Side-chain changes in a minibinder for a bacterial carrier domain-containing protein

The target is a bacterial carrier domain-containing protein: MTAPSADILRNDVDEIIRRIRPDFKGEIKDADRLREDIGLDSLHAMELLSAVTEKYELDVDIEEVQEVKTVGDVVNFLTTTMG

The starting minibinder is: DSNRRRASRESVADIFAALRDFLDDPSSPEALKAAMANLRSAGNHRLIRLVRQFAEELGLTELLRIVLAV

The two are predicted to dock like this:
């Protein structure tokens, strides 16, 4: 009910990705794969998870995000977890 | 305290910089220990748990010892 809209969540995710990978060029798209297309290593992926969970005060385990592969998957996970 | 909340959000970047430095040079754990102690002092148990789970999943025994000691 009080969760941010998907657009707001996407903007926040984009900001965090740009902070983690300031050298990434181009548009970030929902279908972009975090590892293969954006180039996040395991530590980058952990930082992304940690930043979004801190911002929204989410209590998640790493096992819950094993199927999150794309930028769109991150937003869908956040929407489902907060919704 | 608004400064506490800001310091907590800024500490995500700090802890991950310290983690990367430690993984690059495990002989120098002091910055990582300080960053973990700051998380504990701030009461950021969610982030501490996530760092612990990261260390467990990757089998990083020395990192795990540091996380548990704080």

Every structure and binding outcome here is a computed prediction, and none comes from an experiment.

We begin in the binder's third helix, with Leu50 to Ile. Is predicted binding stronger or weaker? Neither; it is about equal. Leucine lightly brushes target Met46, Leu49, Ser50, Thr53, Val60 and Ile62, and isoleucine grazes the same patch apart from Met46 and Leu49. A similar hydrophobic side chain apparently serves as well. The template, meaning the best design so far, remains the starting sequence.

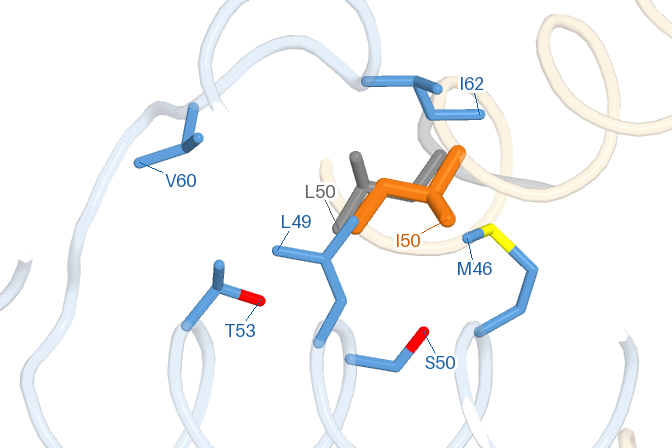
Binder Leu50 to Ile, with the old side chain gray, the new one orange, and target Met46, Leu49, Ser50, Thr53, Val60 and Ile62 blue. Here and below, any dashes link polar atoms that lie close in one sampled model; the text counts only contacts that most of the models share.

In which direction does Arg46 to Asn, in the same binder helix, push predicted binding? Sharply downward. Arginine lies against target Glu57 and Asp59, while the variant has no reliable bound arrangement. Short, neutral asparagine probably lacks the reach and charge that suit this acidic loop.

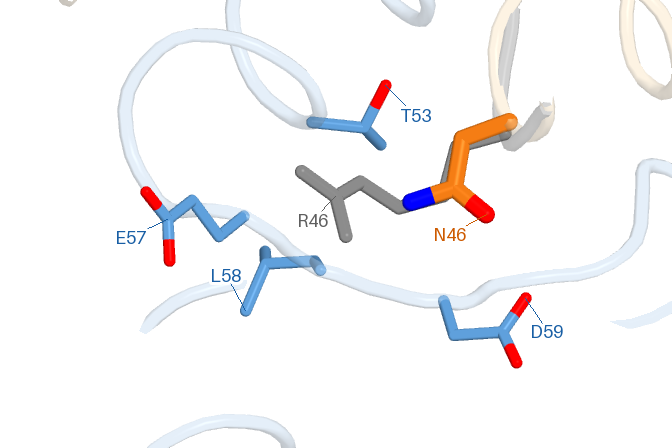
Binder Arg46 to Asn, overlaid on the template's pose, with target Thr53, Glu57, Leu58 and Asp59.

Is it correct to say that Phe16 to Val, in the binder's first helix, outperforms the template? No; it is predicted to bind far worse. The phenylalanine ring rests across target Leu43, Met46, Glu47 and Ser50. With valine the binder cannot be placed with confidence, plausibly because so small a side chain cannot cover that surface.

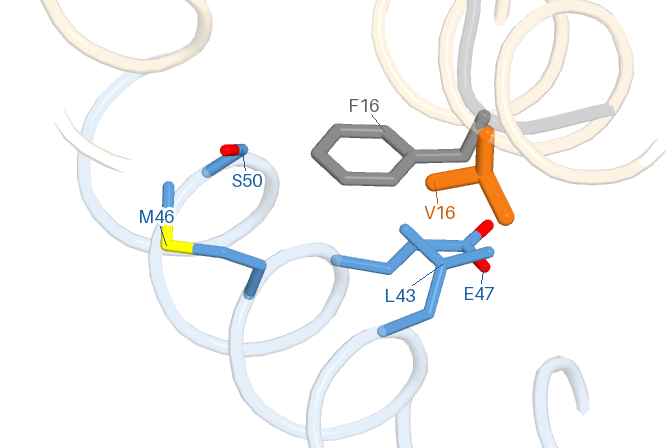
Binder Phe16 to Val, overlaid on the template's pose, with target Leu43, Met46, Glu47 and Ser50.

Now take Arg20 to Asp, a turn along the same binder helix. Should we expect stronger or weaker binding? Much weaker. Arginine makes a salt bridge with target Asp41, leans on Leu43 and hydrogen bonds to His44. The variant's placement is uncertain, but an aspartate here would likely repel the acid that arginine attracts.

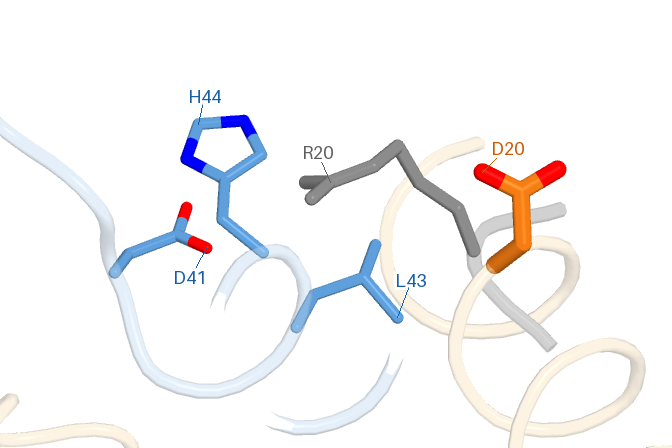
Binder Arg20 to Asp, with target Asp41, Leu43 and His44.

Which way does binder Phe16 to Leu move computed binding? A long way down. The template's ring spans target Leu43, Met46, Glu47 and Ser50, and leucine, though bigger than valine, also yields no convincing complex. Hydrophobicity alone seems insufficient at this first-helix position, where the ring's breadth or flatness may matter.

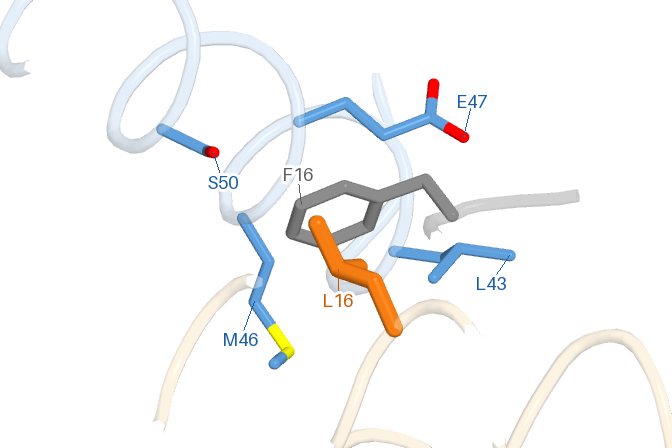
Binder Phe16 to Leu, with target Leu43, Met46, Glu47 and Ser50.

Does Leu47 to Lys, in the binder's third helix, beat the template in predicted binding? No; it falls far short. Leucine only skims target Ser50, yet the lysine variant has no dependable placement. That faint contact does not explain the loss; perhaps a charge here disturbs the binder's own packing.

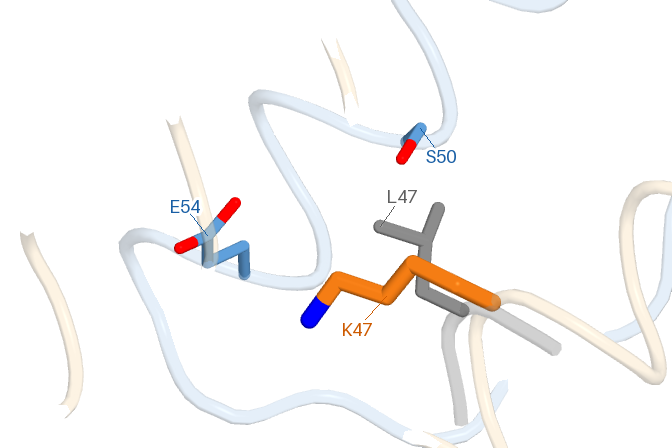
Binder Leu47 to Lys, with target Ser50 and Glu54.

This round changes binder Phe54 to Glu, also in the third helix. Which word fits the modelled binding, stronger or weaker? Weaker, by a wide margin. Phenylalanine sits against target Ser42, Leu43 and Met46, and no trustworthy complex emerges with glutamate. This largely nonpolar patch probably offers a carboxylate little in return for shedding its water.

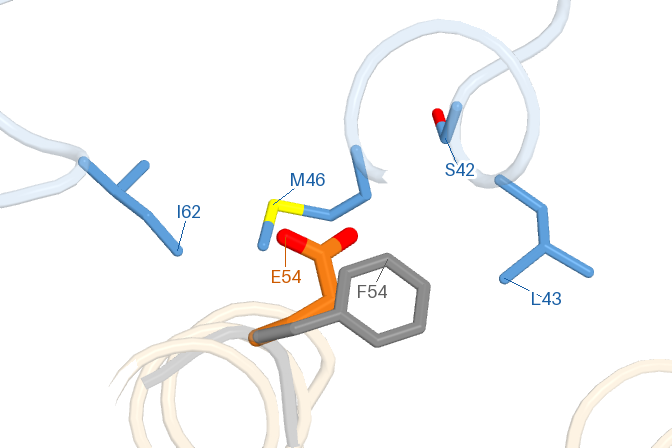
Binder Phe54 to Glu, overlaid on the template's pose, with target Ser42, Leu43, Met46 and Ile62.

Where does Leu19 to Lys, in the binder's first helix, send predicted binding? Steeply downward. Leucine nestles against target Leu43, whereas lysine leaves the binder's position in doubt. Binder Phe16, Arg20 and Phe54 gather around that same target leucine, so the mutation likely puts a charge into a hydrophobic cluster.

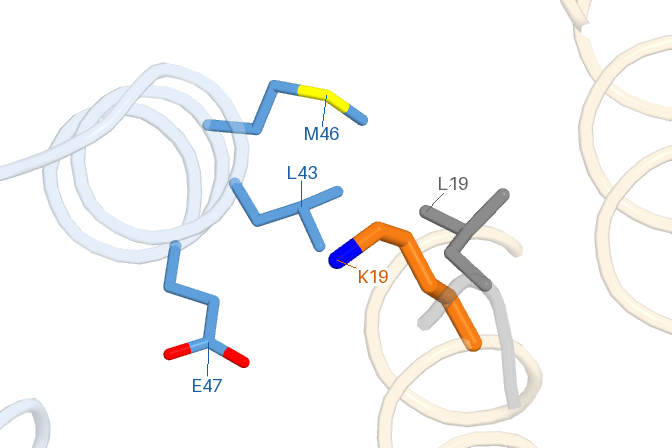
Binder Leu19 to Lys, with target Leu43, Met46 and Glu47.

Would you say that Glu57 to Leu, in the binder's third helix, outperforms the template? It does, with plainly better predicted binding. Old and new side chains alike only graze target Ile62 and Gln66, while elsewhere binder Arg46 gains a salt bridge with target Asp59. Leucine may be a better neighbour for the target's isoleucine, and removing an acid may help near an acidic surface. This variant becomes the template.

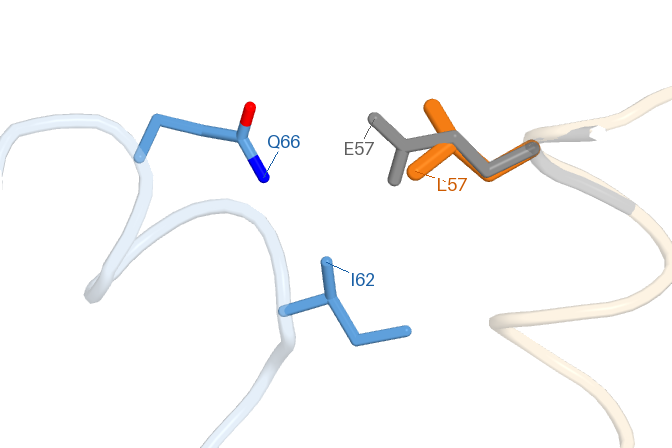
Binder Glu57 to Leu, with target Ile62 and Gln66.

With Leu57 in place, the next mutation is binder Arg46 to Gln. Is binding computed to be stronger or weaker? Far weaker. In this template the arginine forms salt bridges with target Glu54 and Asp59, hydrogen bonds to the backbone of Leu58, and lies along Thr53 and Glu57. Glutamine, like asparagine, gives no reliable complex, suggesting that a longer amide still cannot replace arginine's charged tip.

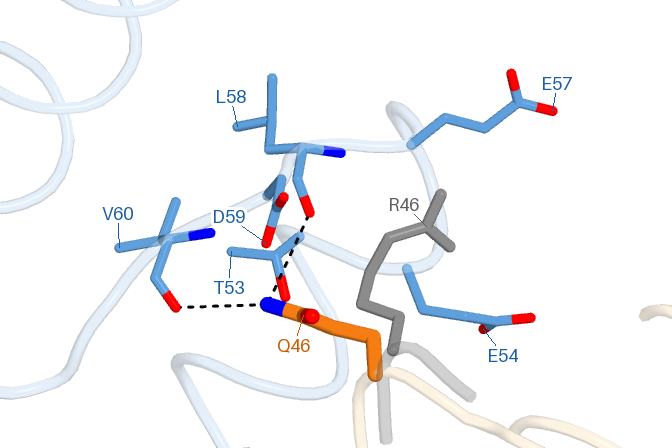
Binder Arg46 to Gln, with target Thr53, Glu54, Glu57, Leu58, Asp59 and Val60.

In which direction does Arg5 to Glu, early in the binder's first helix, push predicted binding? Strongly upward. Arginine just reaches target Lys55, and glutamate makes no lasting contact with the target. Relief of repulsion between positive charges is a reasonable guess, although so faint a contact hardly accounts for the size of the gain. The template now carries both Glu5 and Leu57.

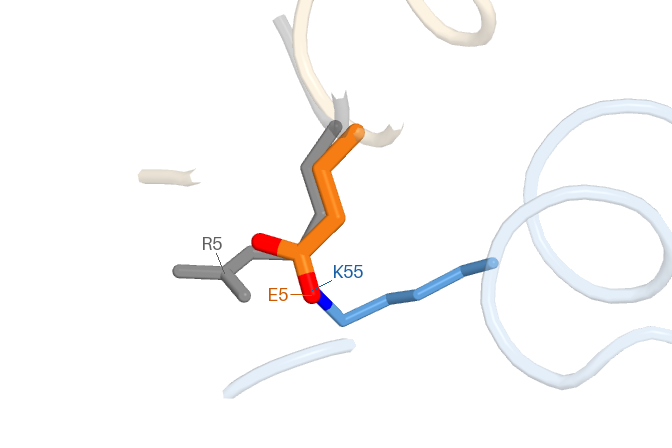
Binder Arg5 to Glu, with target Lys55.

Is it fair to expect binder Leu50 to Asn to bind better than this template? No; it is predicted to do far worse. Leucine now packs against target Leu49, Ser50 and Thr53, whereas asparagine offers a hydrogen bond to Thr53. Elsewhere, binder Arg4, Leu19 and Gln53 lose their respective salt bridge, packing and hydrogen bond with target Glu57, Leu43 and Asp61. Binder Arg20 gains a hydrogen bond to target His44, but binder Arg9 approaches the like charge of target Lys55. Since isoleucine is tolerated in the starting design, nonpolar bulk seems to be what counts here.

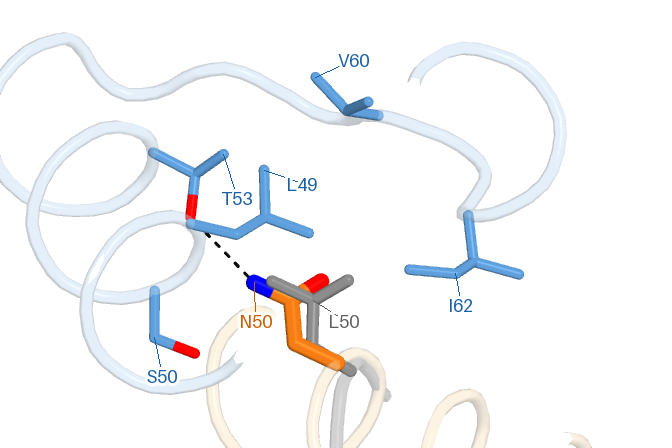
Binder Leu50 to Asn, with target Leu49, Ser50, Thr53, Val60 and Ile62.

Now try binder Phe16 to Val with Glu5 and Leu57 present. Stronger or weaker in the prediction? Much weaker. This time a complex can be modelled, and valine keeps target Glu47 but gives up Leu43, Met46 and Ser50. Binder Val51 picks up target Met46, while binder Val12 loses target Ala51 and Glu54, and binder Arg4 loses its bridge to target Glu57. The gains from earlier rounds apparently cannot make up for the ring.

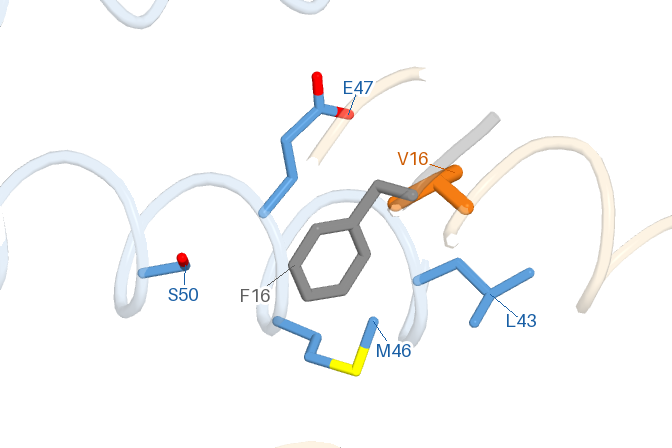
Binder Phe16 to Val, with target Leu43, Met46, Glu47 and Ser50.

Which way does modelled binding go with Leu47 to Tyr, in the binder's third helix? Far down. Leucine makes only glancing contact with target Ser50 and Glu54, and the tyrosine variant cannot be placed reliably. The contacts again explain little. With both lysine and tyrosine faring badly, the position may need a nonpolar side chain of moderate size.

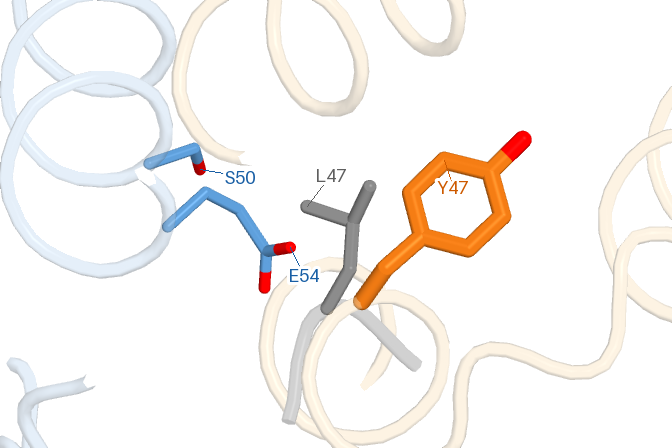
Binder Leu47 to Tyr, overlaid on the template's pose, with target Ser50 and Glu54.

Does Glu10 to Arg, in the binder's first helix, outperform the template? No; its predicted binding is far poorer. Neither side chain holds a steady contact with the target. Binder Phe54 gains packing with target Ser42, binder Arg4 loses its bridge to target Glu57, and binder Arg9 parts from target Arg19, ending both packing and a like-charge encounter. The cause is unclear, though another arginine may unsettle an already arginine-rich stretch of helix.

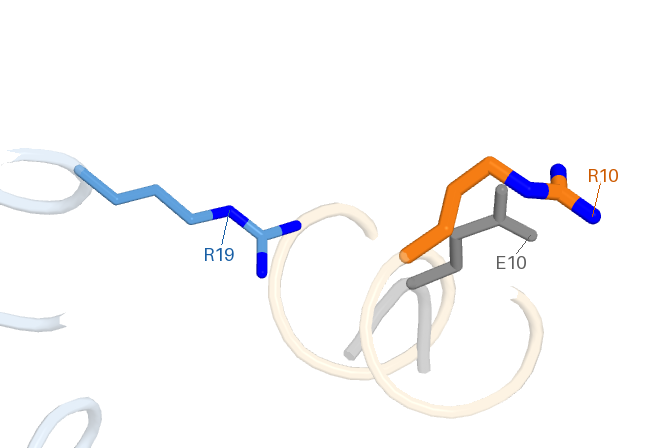
Binder Glu10 to Arg, with target Arg19.

Consider Val12 to Ile, in the same binder helix. Is expected binding stronger or weaker? Neither; it is about level. Isoleucine keeps valine's packing against target Ser50, Ala51 and Glu54 and extends to Glu47. Binder Arg20 gains a hydrogen bond to target His44, while binder Asn44 loses its own to target Glu54. These changes may cancel, and the template keeps valine.

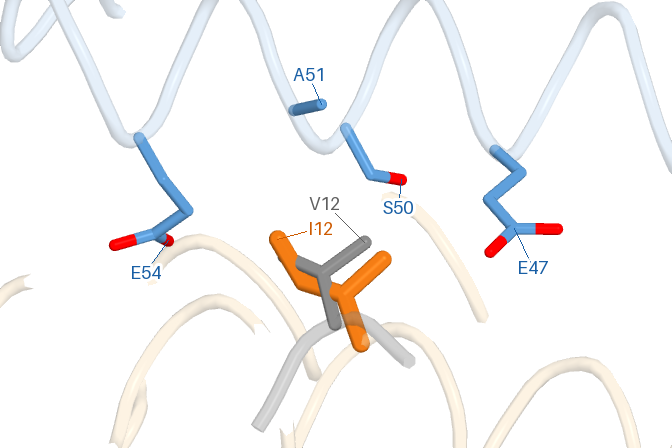
Binder Val12 to Ile, with target Glu47, Ser50, Ala51 and Glu54.

The best design overall carries Arg5 to Glu and Glu57 to Leu. It is predicted to bind far better than the start, with a confidently modelled interface, and its sequence is: DSNRERASRESVADIFAALRDFLDDPSSPEALKAAMANLRSAGNHRLIRLVRQFAELLGLTELLRIVLAV

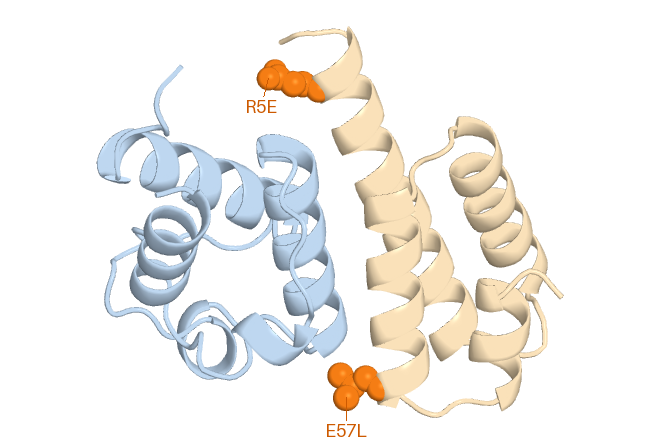
The whole final complex, with the target pale blue, the binder pale orange, and the side chains from Arg5 to Glu and Glu57 to Leu as orange spheres.

So what does this target want from a binder? The predictions favor a hydrophobic centre over target Leu43, Met46 and Ser50, supplied by binder Phe16, Leu19, Leu50 and Phe54, with the untested Leu23 alongside. Binder position 16 prefers its broad ring to smaller aliphatic groups, while positions 12 and 50 accept isoleucine without clear benefit. Around this centre, they favor binder Arg20 facing target Asp41, and binder Arg46 reaching target Glu54 and Asp59. Binder Arg49 and Gln53 also engage target Asp61, though no round tests them.

At the binder's margins, the predictions prefer leucine to glutamate at position 57, and glutamate to arginine at positions 5 and 10. They argue against charged or polar replacements in the hydrophobic centre, an acid at position 20, a neutral amide at 46, and lysine or tyrosine in place of Leu47, which seems to matter despite scarcely meeting the target.